# An antibody Fv against a PadR family regulator

The target was a PadR family transcriptional regulator from Micrococcales.

Target sequence: MTIDWVSELTRAALPRAILTVLSTQQQHGYAMLELLKRHGFERIKGGTLYPLLRRLEEQGLVGHSWEHDASGPGRKVFSLTLLGHEELERSTLAWNHMTDTLASLRTGHQDIS

Starting Fv: VH: QVQLVQSGAEVKKPGSSVKVSCKASGGSLSSNTLSWVRQAPGQGLEWMGWIYTTTGTTNYAQKFQGRVIITADESSNTAYMELNSLKSEDTAVYYCAKKIYELKISGGGFEYTYSEIWGQGTMVTVSS VL: DIVLTQTPLSLPVSLGDQASISCRSSQSSPNEYGYNTLHWYLQKPGQSPKLLIYKYSNRASGVPDRFSGSGSGTDFTLKISRVEAEDLGVYFCSQPNRDGWYTFGAGTKLELK

In silico complex, binder last:
Amino acid sequence: MTIDWVSELTRAALPRAILTVLSTQQQHGYAMLELLKRHGFERIKGGTLYPLLRRLEEQGLVGHSWEHDASGPGRKVFSLTLLGHEELERSTLAWNHMTDTLASLRTGHQDIS
Amino acid sequence: QVQLVQSGAEVKKPGSSVKVSCKASGGSLSSNTLSWVRQAPGQGLEWMGWIYTTTGTTNYAQKFQGRVIITADESSNTAYMELNSLKSEDTAVYYCAKKIYELKISGGGFEYTYSEIWGQGTMVTVSS
Amino acid sequence: DIVLTQTPLSLPVSLGDQASISCRSSQSSPNEYGYNTLHWYLQKPGQSPKLLIYKYSNRASGVPDRFSGSGSGTDFTLKISRVEAEDLGVYFCSQPNRDGWYTFGAGTKLELK
Repeated sequence: MTIDWVSELTRAALPRAILTVLSTQQQHGYAMLELLKRHGFERIKGGTLYPLLRRLEEQGLVGHSWEHDASGPGRKVFSLTLLGHEELERSTLAWNHMTDTLASLRTGHQDIS
Repeated sequence: QVQLVQSGAEVKKPGSSVKVSCKASGGSLSSNTLSWVRQAPGQGLEWMGWIYTTTGTTNYAQKFQGRVIITADESSNTAYMELNSLKSEDTAVYYCAKKIYELKISGGGFEYTYSEIWGQGTMVTVSS
Repeated sequence: DIVLTQTPLSLPVSLGDQASISCRSSQSSPNEYGYNTLHWYLQKPGQSPKLLIYKYSNRASGVPDRFSGSGSGTDFTLKISRVEAEDLGVYFCSQPNRDGWYTFGAGTKLELK
């Protein structure tokens, strides 16, 4: 059985990636999807992104507003809340710790502290 | 350990502006929010706004919309709060404050700790 | 907008007394990730505020265990099991909203009888 590391790593990283994108600028969902694809989340689809955005909204980490044009229904514009900024900081600490732990297991059998 | 050191006291005339600085030492200003809070003599605390220092994204309390500008300069590790069109009611001590999250390892896992670092305060007096 | 109501505004005590300070929020604080969470601060004369309790019940680093916080929904309490001289000052509750707008209570002055 072969591990699909791209899928597993995408699943683990995607919430933090969303918070990171929104920390820079508010975004429509489709723009966020395209941005994530360009930065290495090549297999991401709307069926994955939008349910996660809804969950992040329910947790209060992401907010939205409505942008209307003259000819169509409004579209959600997602933004990062204060709690979302704080969660991004915490996720960064956790991600860096895991990276360091994995590196330490390779070399740190000689230097465990 | 991070410390926030603010610029010195200022005396200003009504209608002028003040720009208070907040310099981080012993750590980086980056990657989190920094808030400005003021306290008039004998009064409680009043939040003015925050900045996410990496991107410059700001959020201001409605009372200060249009009068306050909060900025950060990562190269100098310093944040600034500028308050325009000063009135005597703006006489206060102005504080910057930063949230600190740390990851600690205990037992078979890790947990977050939370603390805050506040600057020493900057007295701004607005009088004729 | 959140409104925080602290009671009492002044609390005279003798050293060694138990002290209890209440904060009522106009908005519920429904989750542990905790937008609309409640914090407690102590400000001693001539000093900047110091965080005592975050997320209504967690002691900040270095805060003695005689301080405890509790509460749910809209009602929160800070207790000091045995007041010491270093505990005198003004106690503020504070609640950030999702968008980072902080509200502070009016303060409770803990002072000697």

All structures and binding effects here were predicted from computer models, not measured.

## The heavy-chain loops

Step 1 was HC L103V + Y112W (each chain is numbered sequentially; residues without HC or LC belong to the target). In CDR-H3, HC Leu103 had rested against Leu93 and His97, and HC Tyr112 against Arg90, hydrogen-bonding to its backbone. Computed binding went down. No reliable pose emerged, so the cause stayed unclear.

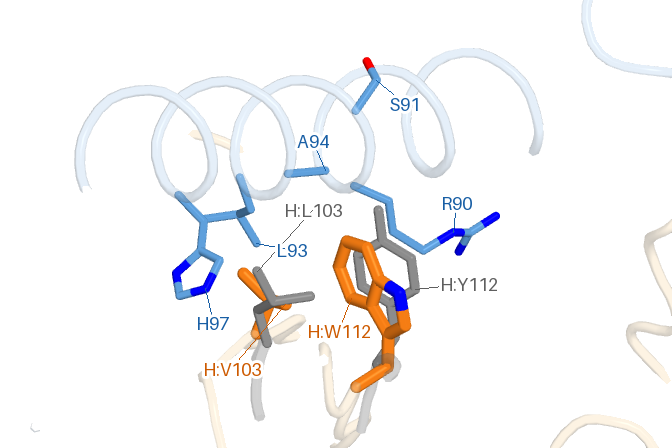
HC L103V + Y112W near Arg90, Leu93 and His97, with old side chains gray, new ones orange and target residues blue. The close-ups each come from a single predicted structure, whose polar contacts are dashed; the discussion ignores those that don't recur across predictions.

Step 2 tried HC Y52N + LC D99P. HC Tyr52, in CDR-H2, had lain against Ser23 and His85; LC Asp99 had no stable contact. The pair was predicted to weaken binding. Its placement was uncertain, though losing the ring or stiffening CDR-L3 could have contributed.

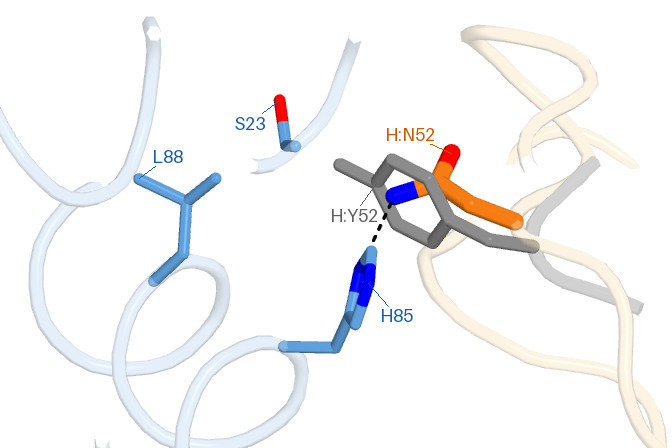
HC Y52N near Ser23 and His85.

Step 3 combined HC Y101R + I105F + LC R98K. HC Tyr101 had covered Glu86, Glu89 and Arg90, hydrogen-bonding to Glu86 and Arg90. HC Ile105 had touched His97, and LC Arg98 had grazed Val62 and Thr81. The result was a predicted loss, with no trustworthy geometry to explain it.

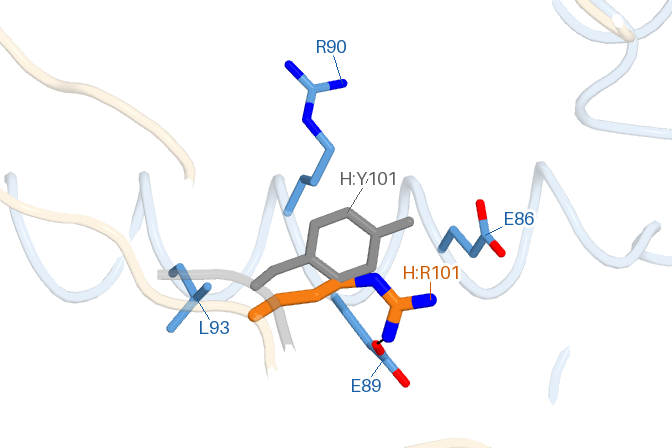
HC Y101R near Glu86, Glu89 and Arg90.

Step 4, HC K99R + Y101F, changed that same tyrosine and the lysine salt-bridged to Glu86. Computed binding was about unchanged, and the starting design remained the current lead. HC Arg99 kept the bridge, while HC Phe101 still met Glu86 and Arg90 without hydrogen bonds, suggesting that the hydroxyl was dispensable.

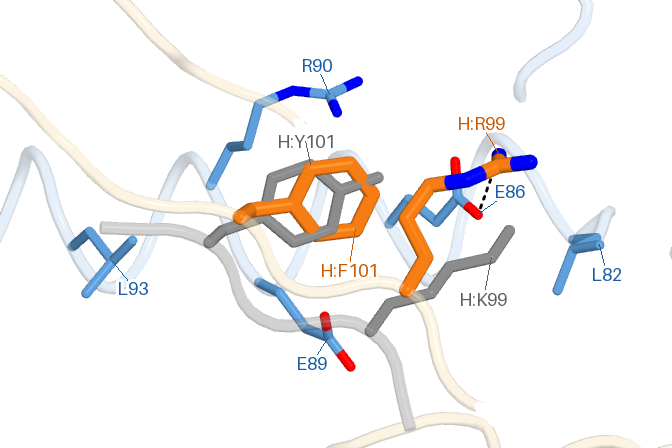
HC K99R + Y101F near Glu86 and Arg90.

## The light-chain edge and the Glu89 region

Step 5 was HC N32M + Y112P + LC Y35E. Besides the tyrosine at Arg90, it replaced HC Asn32, hydrogen-bonded to Glu89, and LC Tyr35, which lay over Gln59, Gly60 and Leu83. It came out behind in the prediction. The model could not place it reliably, leaving the cause open.

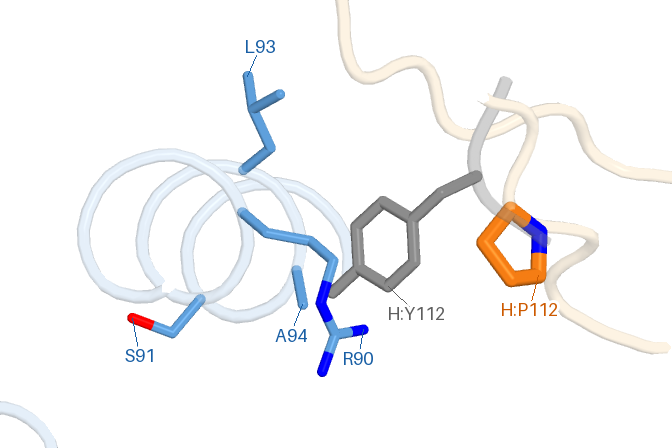
HC Y112P near Arg90 and Leu93.

Step 6, LC Y35S + R98A, shortened that CDR-L1 tyrosine and the arginine skimming Val62 and Thr81. Predicted binding fell. The pose was again doubtful, but such small side chains might have left this edge uncovered.

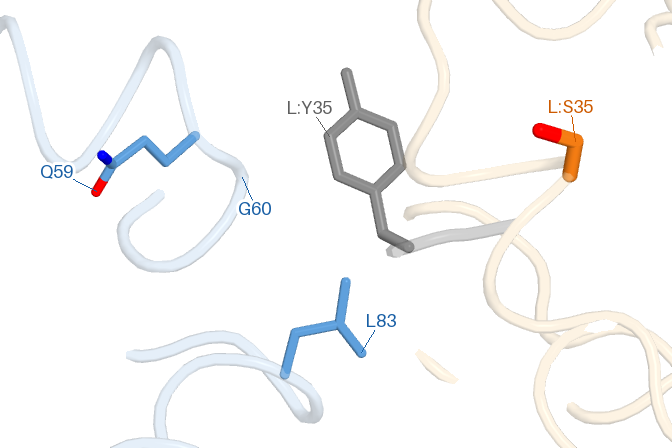
LC Y35S near Gln59, Gly60 and Leu83, overlaid on the earlier design's pose.

Step 7 made HC Y101F + F110W + LC P96D. HC Tyr101 had spanned Glu86, Glu89 and Arg90, HC Phe110 had touched His97, and LC Pro96 had no lasting contact. A large predicted gain made this the current lead. HC Phe101 covered the same residues, while the larger HC Trp110 reached Ala94, His97 and Met98. LC Asp96 only brushed Leu83, but LC Arg98 now met that leucine and formed a backbone hydrogen bond with it, as LC Tyr102 drew back from Leu82. Broader packing and a reseated CDR-L3 could both have helped; no mutation was isolated.

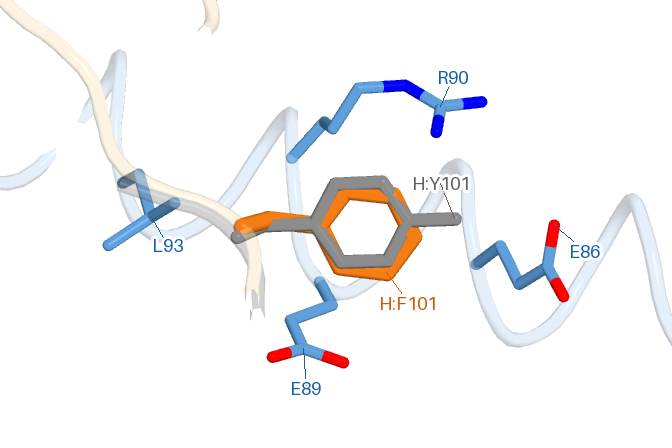
HC Y101F near Glu86, Glu89 and Arg90.

Step 8 introduced HC N32T + E102K. In the current lead, HC Asn32 only grazed Glu89, and HC Glu102 grazed Leu93. Computed binding went up, and both mutations were kept. HC Thr32 hydrogen-bonded to Glu89, which also gained a salt bridge from HC Lys98. HC Lys102 remained peripheral, although swapping a negative charge for a positive one may have suited the nearby glutamates.

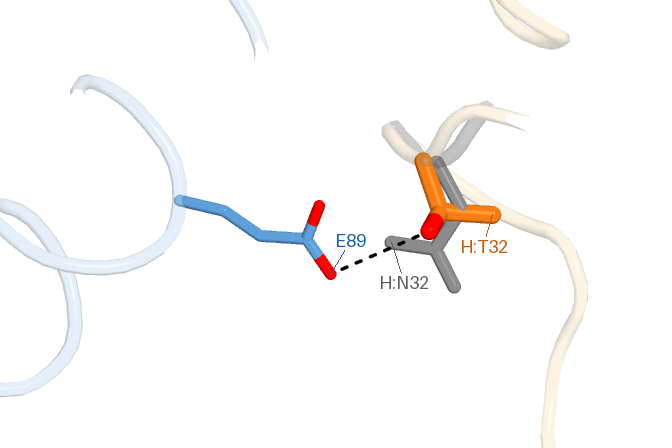
HC N32T beside Glu89.

## Around Leu82, His85 and Glu86

Step 9 was HC Y52W + L103N + LC Y35N. The old residues had touched, respectively, Ser23 and His85; Leu93 and His97; and Gln59, Gly60 and Leu83. Predicted binding dropped sharply. The replacements hydrogen-bonded to the backbones of Ser23, Leu93 and Gln59, but the HC Lys98 bridge and the LC Arg98 bond to Leu83 disappeared. The new bonds apparently compensated poorly for those losses and for putting amides against leucines.

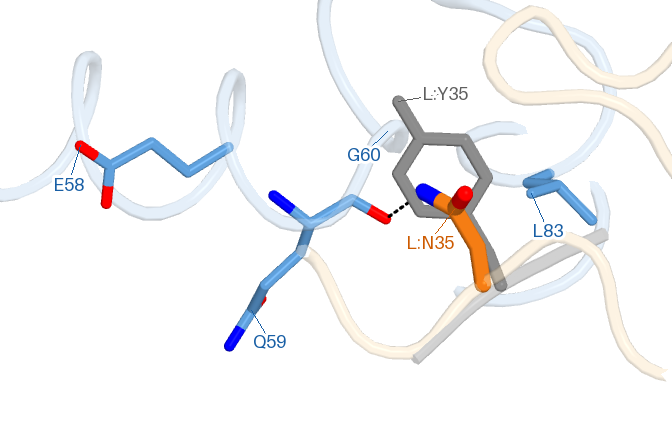
LC Y35N near Gln59, Gly60 and Leu83.

Step 10 tried HC T33S + T55L + F101H. HC Thr33 had sat against Leu82 and His85, HC Thr55 against Thr24, and HC Phe101 across Glu86, Glu89 and Arg90. The variant came out far behind in the prediction. HC Leu55 still met Thr24 and HC His101 added a hydrogen bond to Arg90, but HC Ser33 scarcely reached Leu82. Glu89 also lost its bonds to HC Thr32 and HC Lys98, so looser packing and lost polar partners were both plausible causes.

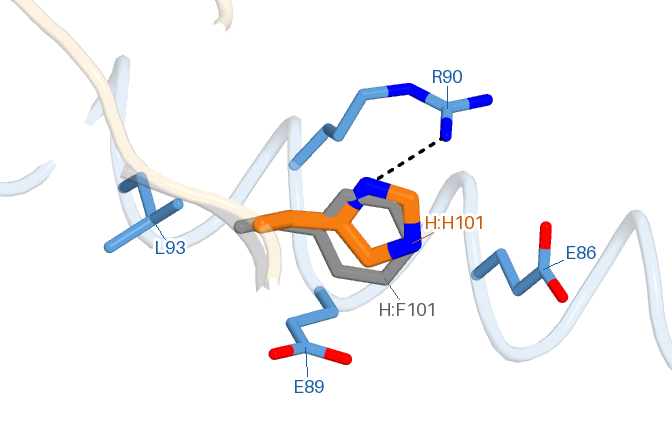
HC F101H near Glu86, Glu89 and Arg90.

Step 11, HC Y52P + K99T, replaced the ring at Ser23 and His85 and the lysine paired with Glu86. It was predicted to weaken binding greatly. No dependable pose was found, though threonine cannot form a salt bridge and proline may have distorted CDR-H2.

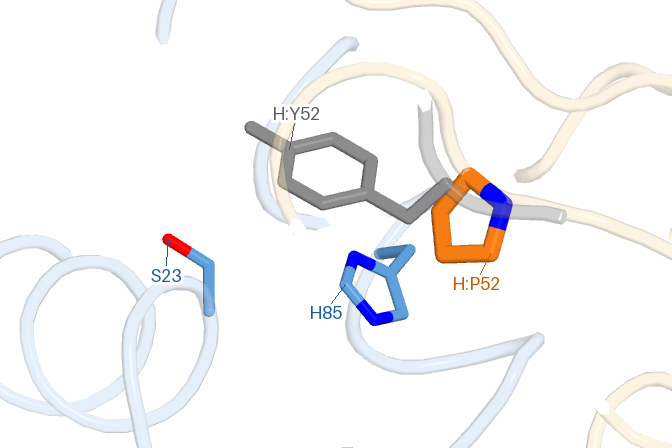
HC Y52P near Ser23 and His85, overlaid on the earlier design's pose.

Step 12 made LC N97H + R98G. LC Asn97 had no regular partner, whereas LC Arg98 lay against Gly60, Thr81 and Leu83, with backbone hydrogen bonds to Leu82 and Leu83. Computed binding declined. LC His97 found no partner either, and LC Gly98 only skimmed the site. Glycine can make backbone bonds, so their loss suggested that the long side chain had helped position the loop.

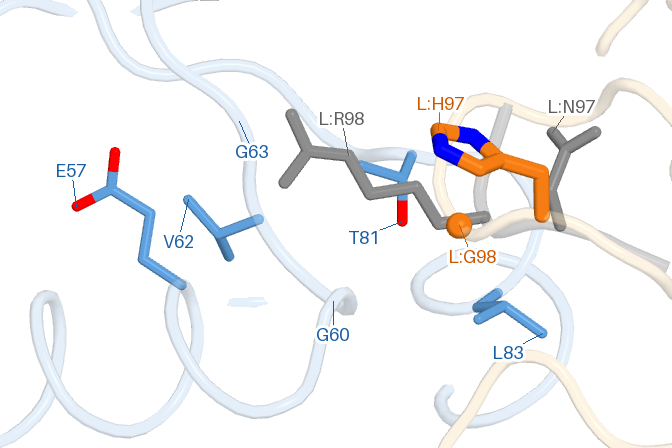
LC N97H + R98G near Gly60, Thr81 and Leu83.

Step 13 was HC T33W + F101N, changing the threonine at Leu82 and His85 and the ring over Glu86, Glu89 and Arg90. The predicted loss was large. HC Trp33 spread onto Glu86 and Glu89, while HC Asn101 left Glu86 and hydrogen-bonded to Glu89. HC Thr32 and HC Lys98 lost their bonds to Glu89, and HC Lys99 its packing against Glu86. The bulky indole may have crowded these partners, or the missing phenyl ring may have unsettled them.

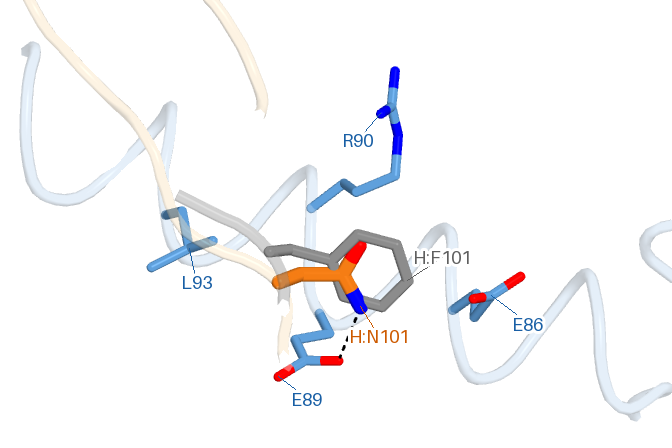
HC F101N near Glu86, Glu89 and Arg90.

## CDR-H3 and CDR-L3

Step 14 combined HC Y112E + LC D99I + Y102W. HC Tyr112 had contacted Arg90 and hydrogen-bonded to its backbone; LC Asp99 had brushed Thr81 and Leu82, and LC Tyr102 Leu82 and Glu86. Computed binding fell steeply. HC Glu112 formed a salt bridge with Arg90, but LC Ile99 only grazed Leu82, LC Trp102 had no stable contact, and LC Arg98 lost its backbone bonds. A shifted CDR-L3 may have outweighed the new charge pair.

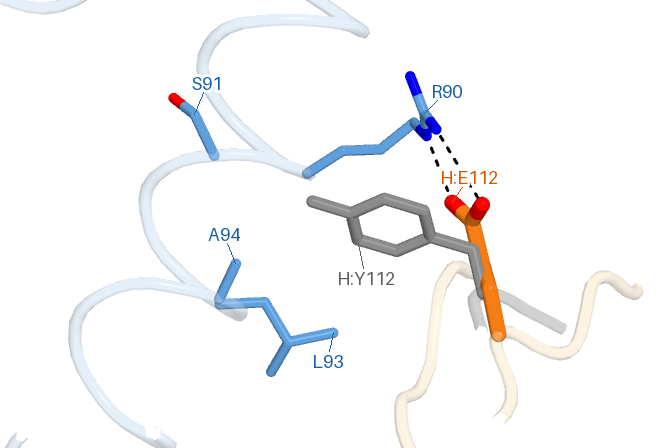
HC Y112E near Arg90 and Leu93.

Step 15 tried HC S31T + LC R98K. HC Ser31 had lightly touched Glu89, and LC Arg98 had held the Leu82–Leu83 backbone. This pair came out behind in the prediction. HC Thr31 stayed marginal, and LC Lys98 kept the packing but lost the bond to Leu83. Positive charge alone seemed insufficient there.

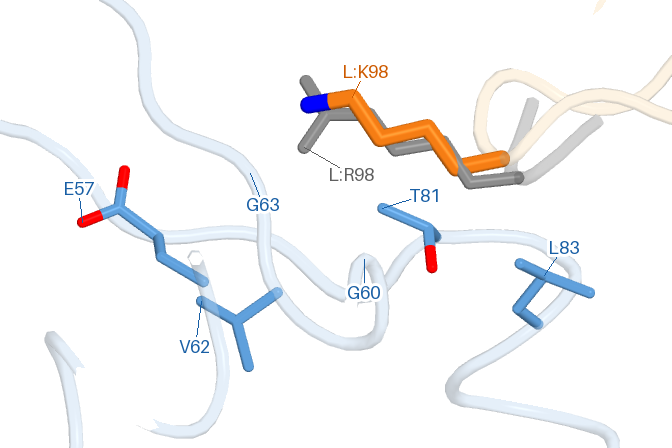
LC R98K near Gly60, Thr81 and Leu83.

Step 16 was HC Y112I + LC G100K, replacing the tyrosine bonded to the Arg90 backbone and a glycine that skimmed Leu82. It was predicted to strengthen binding and became the current lead. HC Ile112 gave up the hydrogen bond but contacted both Arg90 and Leu93. LC Lys100 remained peripheral, while neighbouring LC Trp101 settled against Leu82. These nonpolar contacts, whichever mattered more, may have offset losing the HC Lys98 bridge and the HC Trp110 contact with Met98.

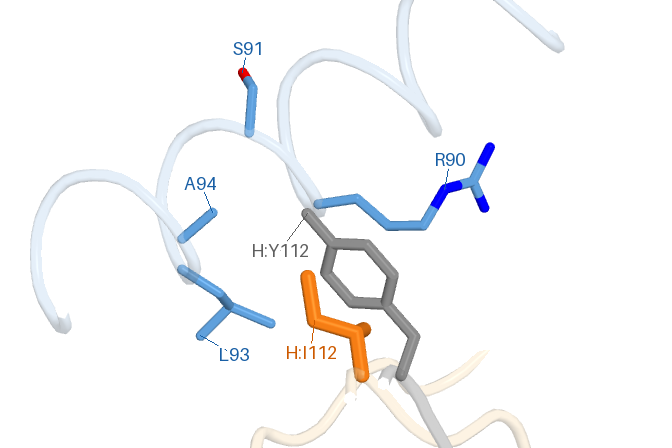
HC Y112I near Arg90 and Leu93.

Step 17 made HC T55A + L103S + LC D99E. HC Thr55 had touched Thr24, HC Leu103 had touched His97, and LC Asp99 had grazed Thr81 and Leu82. Computed binding went far down. LC Glu99 met Thr81, but HC Ala55 scarcely reached Ser23 and Thr24, and HC Ser103 contacted Leu93 instead of His97. Shrinking side chains at opposite ends of the interface probably cost useful packing.

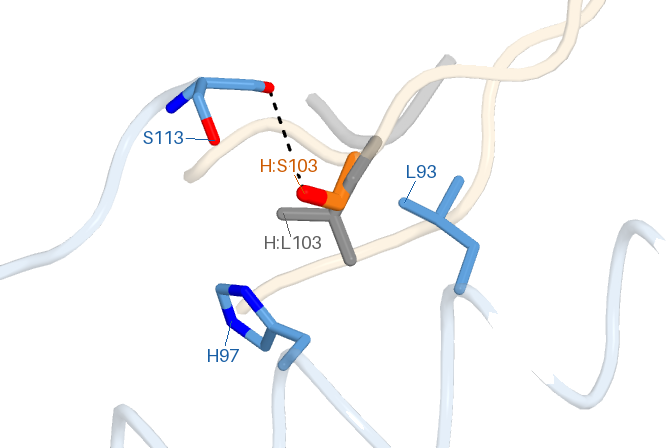
HC L103S near Leu93 and His97.

## The whole interface

The best design came from step 16 and carried HC N32T + Y101F + E102K + F110W + Y112I and LC P96D + G100K. Its predicted binding was far stronger than the start's, and its interface was modelled with confidence.

Final sequence: VH: QVQLVQSGAEVKKPGSSVKVSCKASGGSLSSTTLSWVRQAPGQGLEWMGWIYTTTGTTNYAQKFQGRVIITADESSNTAYMELNSLKSEDTAVYYCAKKIFKLKISGGGWEITYSEIWGQGTMVTVSS VL: DIVLTQTPLSLPVSLGDQASISCRSSQSSPNEYGYNTLHWYLQKPGQSPKLLIYKYSNRASGVPDRFSGSGSGTDFTLKISRVEAEDLGVYFCSQDNRDKWYTFGAGTKLELK

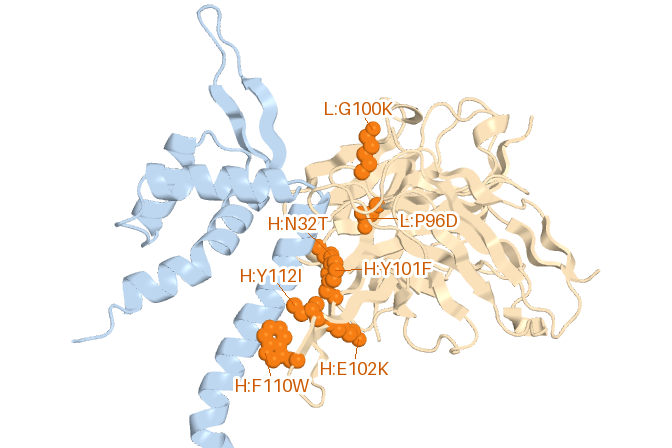
The final complex, with the target pale blue, the binder pale orange and side chains that differ from the start as orange spheres.

Although mutations were always tested in groups, the predictions favored nonpolar cover along the target's Leu82–His97 helix. HC Thr33, HC Trp50 and LC Trp101 met Leu82, HC Tyr52 met His85, and HC Phe101 lay across Glu86, Glu89 and Arg90. Farther along, HC Ile112 suited Arg90 and Leu93, while HC Leu103, HC Ile105 and HC Trp110 surrounded His97.

The favored polar partners were a positive side chain at HC 99 for Glu86, a small hydrogen-bond donor at HC 32 for Glu89, and arginine at LC 98, whose backbone paired with Leu82 and Leu83. LC Tyr35 and HC Thr55 covered the edges at Gln59 and Thr24.

The predictions argued against shrinking the packing residues, enlarging HC Thr33 to tryptophan, replacing the rings at HC 101 or LC 35 with polar groups, or adding a hydrogen bond or salt bridge while disturbing the contacts around Glu89 and Leu83.